The target was a Cache domain-containing protein from Gammaproteobacteria: MLRYLLIALIFVSPLSFAELSQDELQQVLEPRIEGLKFLTKNGMLLDAIRTQNREGRSLDEIKKIDEEWKAGKSPLIKELQENKAGSFLKNIIIQQADVYNEAFLTDIQGANVAAYPPTSDYWQGDEEKFTAAFNGGEGKIFIGKVEMDESTKTNAVQISVPMEYNDETIGVLVIGVKVSVLEAEKLKGQ

The starting design was a 63-residue minibinder: MTKKEIIEKIVEKIKELQKDKGKIDEDVAEFVLVDYLLNELDFKDIKKARKLVKEVLEEMKNE

Backbone model:
Amino acid sequence: MLRYLLIALIFVSPLSFAELSQDELQQVLEPRIEGLKFLTKNGMLLDAIRTQNREGRSLDEIKKIDEEWKAGKSPLIKELQENKAGSFLKNIIIQQADVYNEAFLTDIQGANVAAYPPTSDYWQGDEEKFTAAFNGGEGKIFIGKVEMDESTKTNAVQISVPMEYNDETIGVLVIGVKVSVLEAEKLKGQ
Amino acid sequence: MTKKEIIEKIVEKIKELQKDKGKIDEDVAEFVLVDYLLNELDFKDIKKARKLVKEVLEEMKNE
Repeated sequence: MLRYLLIALIFVSPLSFAELSQDELQQVLEPRIEGLKFLTKNGMLLDAIRTQNREGRSLDEIKKIDEEWKAGKSPLIKELQENKAGSFLKNIIIQQADVYNEAFLTDIQGANVAAYPPTSDYWQGDEEKFTAAFNGGEGKIFIGKVEMDESTKTNAVQISVPMEYNDETIGVLVIGVKVSVLEAEKLKGQ
Repeated sequence: MTKKEIIEKIVEKIKELQKDKGKIDEDVAEFVLVDYLLNELDFKDIKKARKLVKEVLEEMKNE
């Protein structure tokens, strides 16, 4: 019985080496997070969020758009890639495609303001990438788990950064970092 | 790496961004270049990195 447990542990070890812990993610991602903090002060992105927040849309309206978005039927899928904020995010992803696989910006309710490429959902308000970073309006940087991004077929870690105006959290910026880059950076540090 | 060598790498990176993509939004360029300094060149001070990037971008406009 004990011999079989030792054999099982040996066969699991190679898979464990490929996985980054949350502490390792925090350490490797720290310089990227510092850069993102200055990006979240961008006036055009903040204005895009504030404009959508002022529309005062009900949660029922947002959830209806979310259903249309998930079905691939919402005209916003194209519009949110091509508006000013979407074009901005697109340019970051295109210029840094080896590092970042996606970016999106939400309003105060977790509804997308801009997204490149399109996310699977329009409404992020019940997801940890939004709720943890919004943090009840107090704002907190949140590092997600390693996940397959279905839209790009890439394993990535999402970083959620609160968007703040006048010391209040008004939305969230989310950007995905490719796992292959993070693993390479970890190995260089060894 | 010396400050001169860092500036030379920033200039080289800017030329790459302009060559392949045409005119790029300045705030996007600043983000990309600061990210490059912090992660590829191991520059530690983000405030100095942002200042240096802005200075190089401005100088290249006047050429």

The site was largely helical, with a hydrophobic patch formed by target L36, F38, L39, F88 and I92 and bordered by polar residues, including R32, N42, Q95 and Q96. The binder laid its second helix across this patch, supported by its first and third helices. All structures and outcomes here were computed, and each verdict on binding came from a prediction, not a measurement. Each round made replacements in the incumbent, the best design up to that point, and was judged against it.

## Round 1: D27T

With D27T, predicted binding was sharply reduced. In the binder's second helix, D27 had hydrogen-bonded to target N42 and rested against target F88. The variant could not be placed reliably on the target, so its contacts were unknown. Threonine, which is uncharged and branches next to the backbone, may have suited these neighbours or the helix less well.

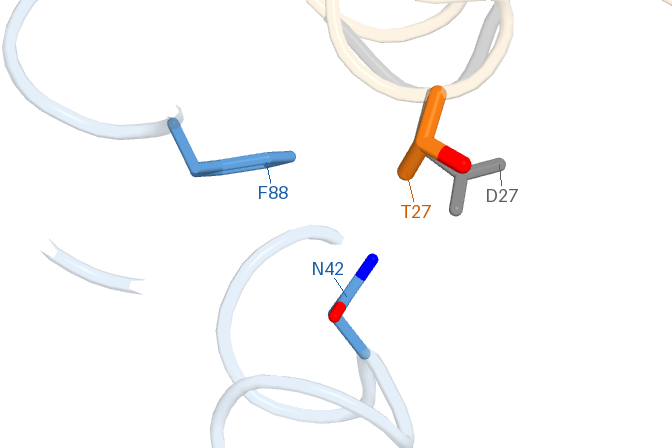
D27T beside target N42 and F88, with the old side chain in gray, the new one in orange and target residues in blue. These views use one predicted model apiece and draw its polar contacts as dashes; the text follows the consensus of the predictions, so the two can differ.

## Round 2: F31V

F31V underperformed badly in silico. From the middle of the second helix, binder F31 had reached target G35, L36, L39, I92 and Y100. No dependable binding arrangement emerged with valine, which was probably too small to fill the space occupied by the aromatic ring.

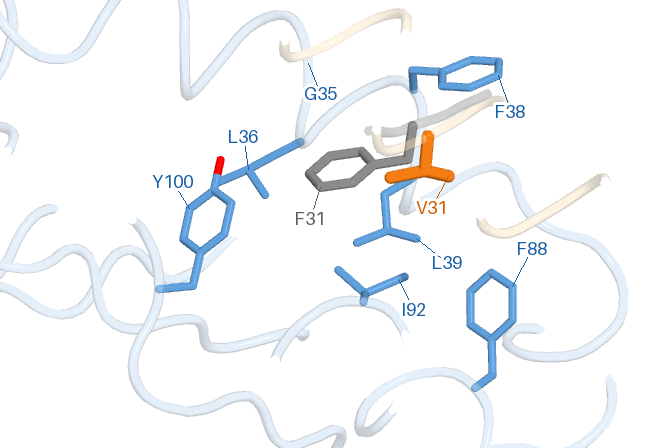
F31V among target G35, L36, F38, L39, F88, I92 and Y100.

## Round 3: V28D/D35N/N39I

The modelled interface deteriorated severely with V28D/D35N/N39I. Binder V28 had nestled against target F88, N91 and I92. Binder D35 had formed a salt bridge with target R32 and hydrogen bonds with Q96 and Y100, while binder N39 touched the same arginine. The variant found no convincing placement. Adding a charge beside hydrophobic residues and removing one from a salt bridge were both plausible causes, but the three second-helix replacements could not be judged separately.

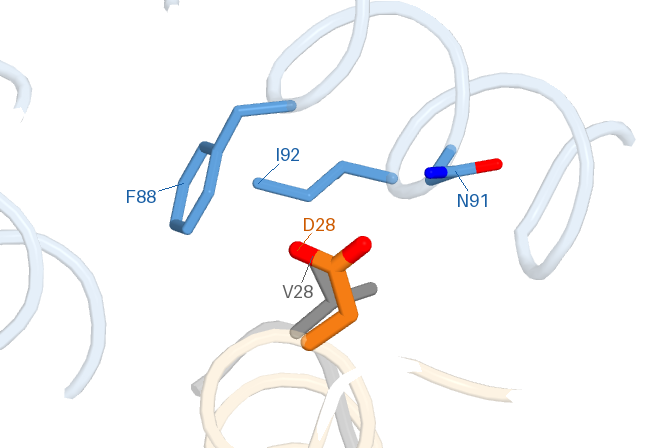
V28D near target F88, N91 and I92, with the variant laid onto the earlier design's pose.

## Round 4: K21F

K21F improved predicted binding, and the variant became the incumbent. In the binder's first helix, K21 had touched only target Q95. Phenylalanine kept that contact and also reached target I94, suggesting that a broad nonpolar ring covered this edge of the site better than a flexible, charged chain.

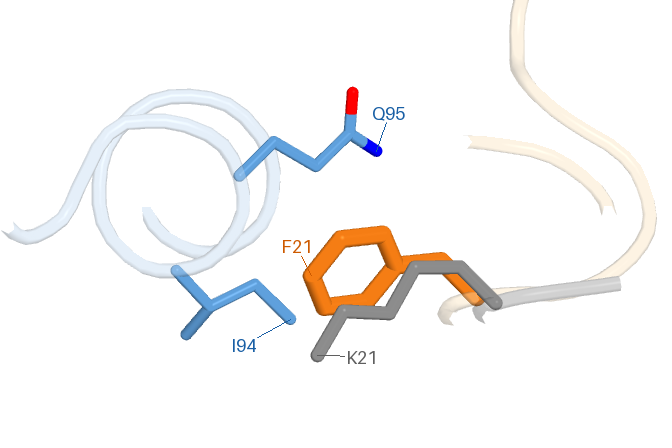
K21F beside target I94 and Q95.

## Round 5: V28L

V28L underperformed the new incumbent in silico by a wide margin. Binder V28 had fitted against target F88, N91 and I92, whereas leucine left the binder's position uncertain. Both residues are hydrophobic, so the likely difficulty was the extra length or different branching of leucine.

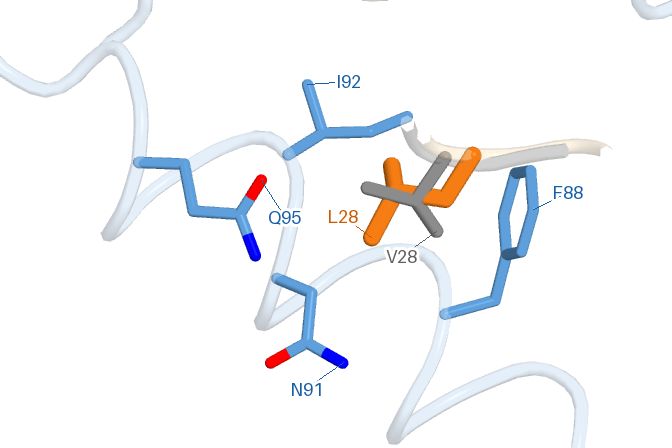
V28L with target F88, N91, I92 and Q95.

## Round 6: D35T

Predicted binding was greatly reduced by D35T. The carboxylate of binder D35 had linked target R32, Q96 and Y100, and no trustworthy complex was obtained without it. Threonine can form hydrogen bonds, but its short, neutral side chain probably could not stand in for a charged partner of the arginine.

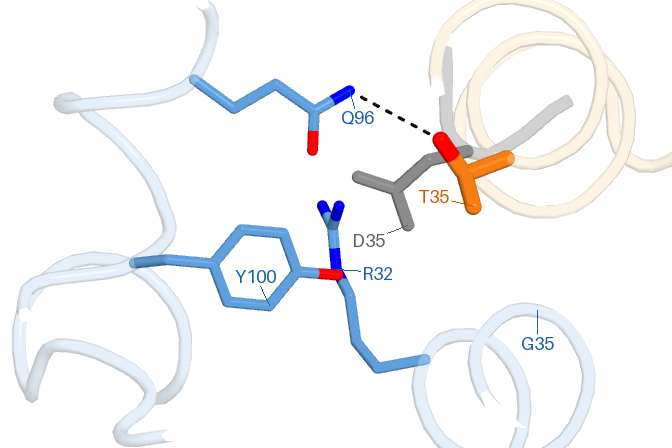
D35T with target R32, G35, Q96 and Y100.

## Round 7: V32I/N39T/I46L

The modelled interface improved with V32I/N39T/I46L, and all three replacements were carried forward. Binder I32 kept the valine's contact with target Q96 and added Q95. Binder T39 lay against target P31 as well as R32, but lacked a backbone hydrogen bond that N39 had made to target K188 in the incumbent. In the third helix, binder L46 retained target F38 and let go of E34.

Other contacts shifted too. Binder E30 and F31 met target F38, and binder L38 met target E34. Binder F31 parted from target G35, and the hydrogen bonds from binder D27 to target N42 and from binder D35 to target Q96 disappeared. Better packing may have outweighed these losses, although this round alone could credit no single replacement.

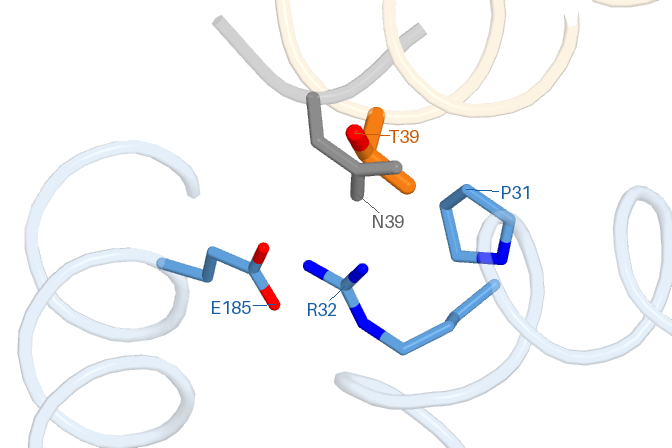
N39T near target P31, R32 and E185.

## Round 8: V28L

V28L, tried again in the updated incumbent, strongly reduced predicted binding. Binder V28 now touched target F88 and N91, and leucine reached I92 as well. Meanwhile, binder L46 lost its contact with target F38. The larger side chain may have disturbed the seating of the binder, so that an added local contact brought no overall benefit.

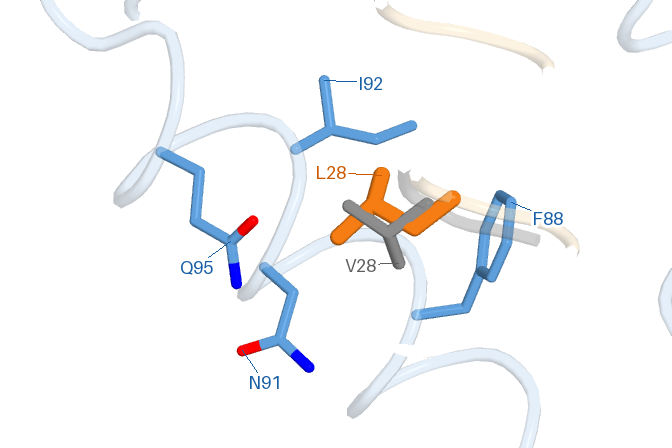
V28L against target F88, N91, I92 and Q95.

## Round 9: G22D

With G22D, the modelled interface deteriorated markedly. Neither residue at this binder loop position made lasting contact with the target. Yet neighbouring F21 lost both target I94 and Q95, even as binder D27 regained its hydrogen bond to target N42. Glycine permits backbone angles that other residues disfavour, and it may have let the loop hold the aromatic ring in place.

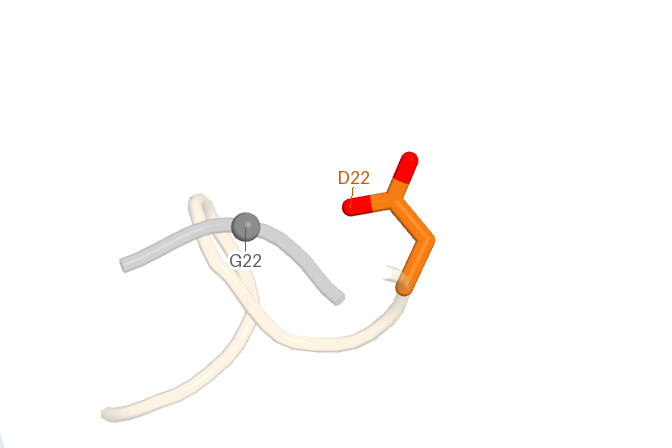
G22D, with the old binder laid onto the new pose and no target residue near enough to be drawn.

## Round 10: E40R

E40R underperformed the incumbent in silico. In the second helix, binder E40 had sat near the like charge of target E185. Arginine formed a salt bridge there and a backbone hydrogen bond to target K188. Binder Q18 and D20 also gained hydrogen bonds to target Q95, while binder F21 lost target I94. These mostly favourable changes did not readily explain the result, though the lost hydrophobic contact may have mattered more than the polar gains.

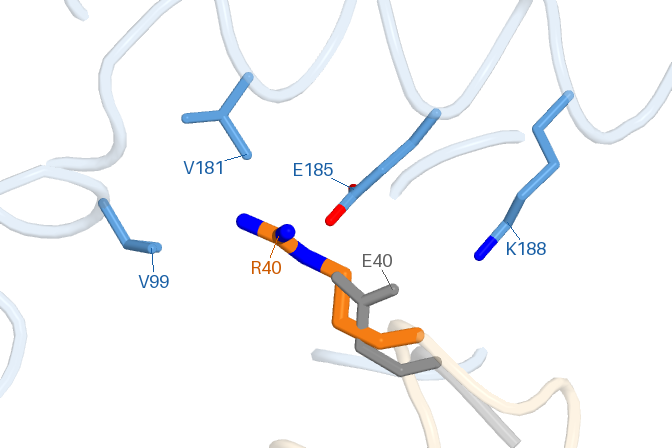
E40R with target V99, V181, E185 and K188.

## Round 11: R50T

R50T outperformed the incumbent in silico and was retained. In the binder's third helix, threonine lay against target F38 as arginine had, while binder L46 ceased to touch that ring. No new contact accounted for the gain. A compact, neutral side chain may simply have been less costly to settle there than a long, charged one.

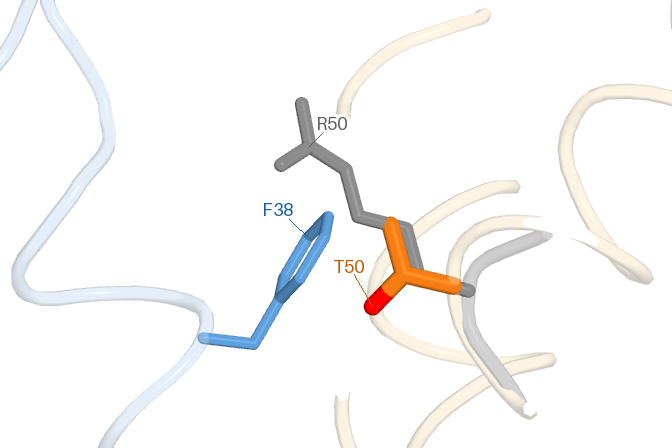
R50T beside target F38.

## Round 12: I32V

Predicted binding was reduced by I32V, which restored the starting residue. Both side chains touched target Q96, so the contacts did not distinguish them. Isoleucine's extra carbon perhaps gave a closer fit, and the reversal suggested that V32I had contributed to the improvement in round 7.

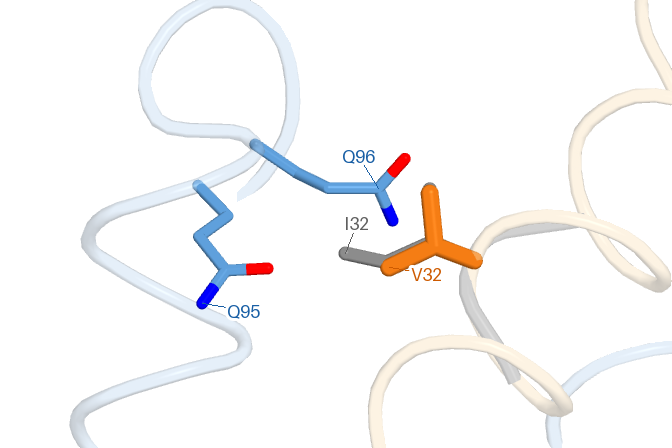
I32V beside target Q95 and Q96.

## Round 13: V28A

V28A caused a large deterioration in the modelled interface. Alanine kept the contact with target F88 but fell short of N91. Renewed contacts from binder F31, I32 and D35 to target G35, Q95 and Q96, respectively, did not compensate. Together with the leucine variants, this suggested a space closely matched to valine, tolerating neither more bulk nor less.

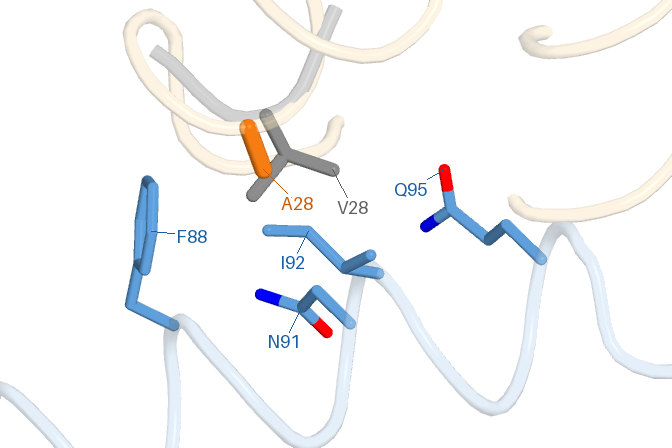
V28A with target F88, N91, I92 and Q95.

## Round 14: F21Y/D27W/L38R

F21Y/D27W/L38R underperformed heavily in silico. In the incumbent, binder F21 had met target I94 and Q95, binder D27 had met target F88, and binder L38 had met target E34. The variant had no reliable placement. The bulky tryptophan may have crowded the interface, but its effect could not be separated from those of the added hydroxyl and positive charge.

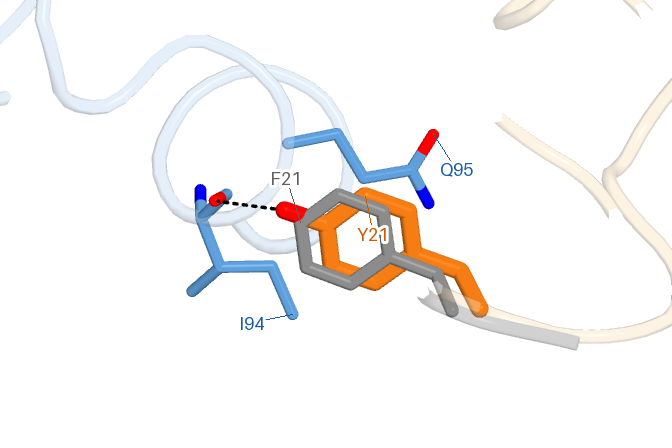
F21Y beside target I94 and Q95.

## Round 15: E16D

E16D left predicted binding essentially unchanged, and the incumbent stood. This position in the binder's first helix made no persistent contact with the target in either form. Shortening the side chain while keeping its charge apparently mattered little.

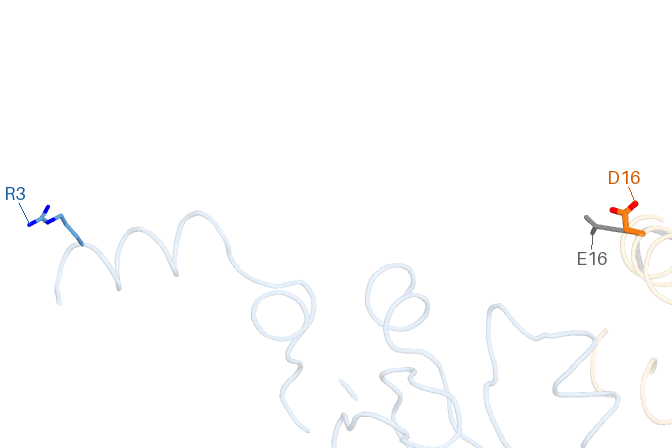
E16D with target R3.

## The final design

The best design came from round 11. It carried K21F/V32I/N39T/I46L/R50T, had a confidently modelled interface and far outperformed the starting design in silico.

Its sequence was: MTKKEIIEKIVEKIKELQKDFGKIDEDVAEFILVDYLLTELDFKDLKKATKLVKEVLEEMKNE

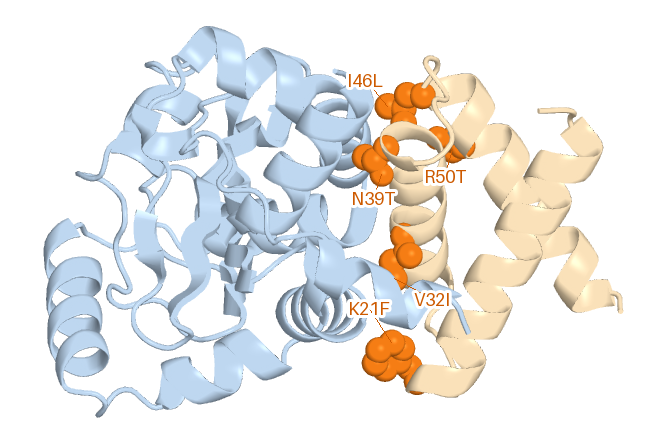
The whole final complex, with the target in pale blue, the binder in pale orange and side chains that differ from the start as orange spheres.

The predictions favoured a second helix with closely fitted side chains. Binder F31 supplied a large aromatic ring among target L36, F38, L39, I92 and Y100, and binder V28 a small branched group against target F88 and N91. Binder D35 provided a carboxylate for target R32 and Y100. Aspartate was also preferred at binder position 27, beside target F88, and isoleucine over valine at position 32, beside target Q96.

At the edges, the models favoured phenylalanine at binder position 21 against target I94 and Q95, followed by glycine in the loop, and a compact threonine at position 50 against target F38. Binder T39 and L46 were compatible with this arrangement but were never tested alone.

The changes to avoid, by these predictions, were shrinking binder F31, resizing V28, exchanging D27 or D35 for threonine, and putting aspartate in place of G22. Even a new salt bridge to target E185 brought no gain, suggesting that the fit of the central helix and its flanking ring mattered more than additional polar contacts.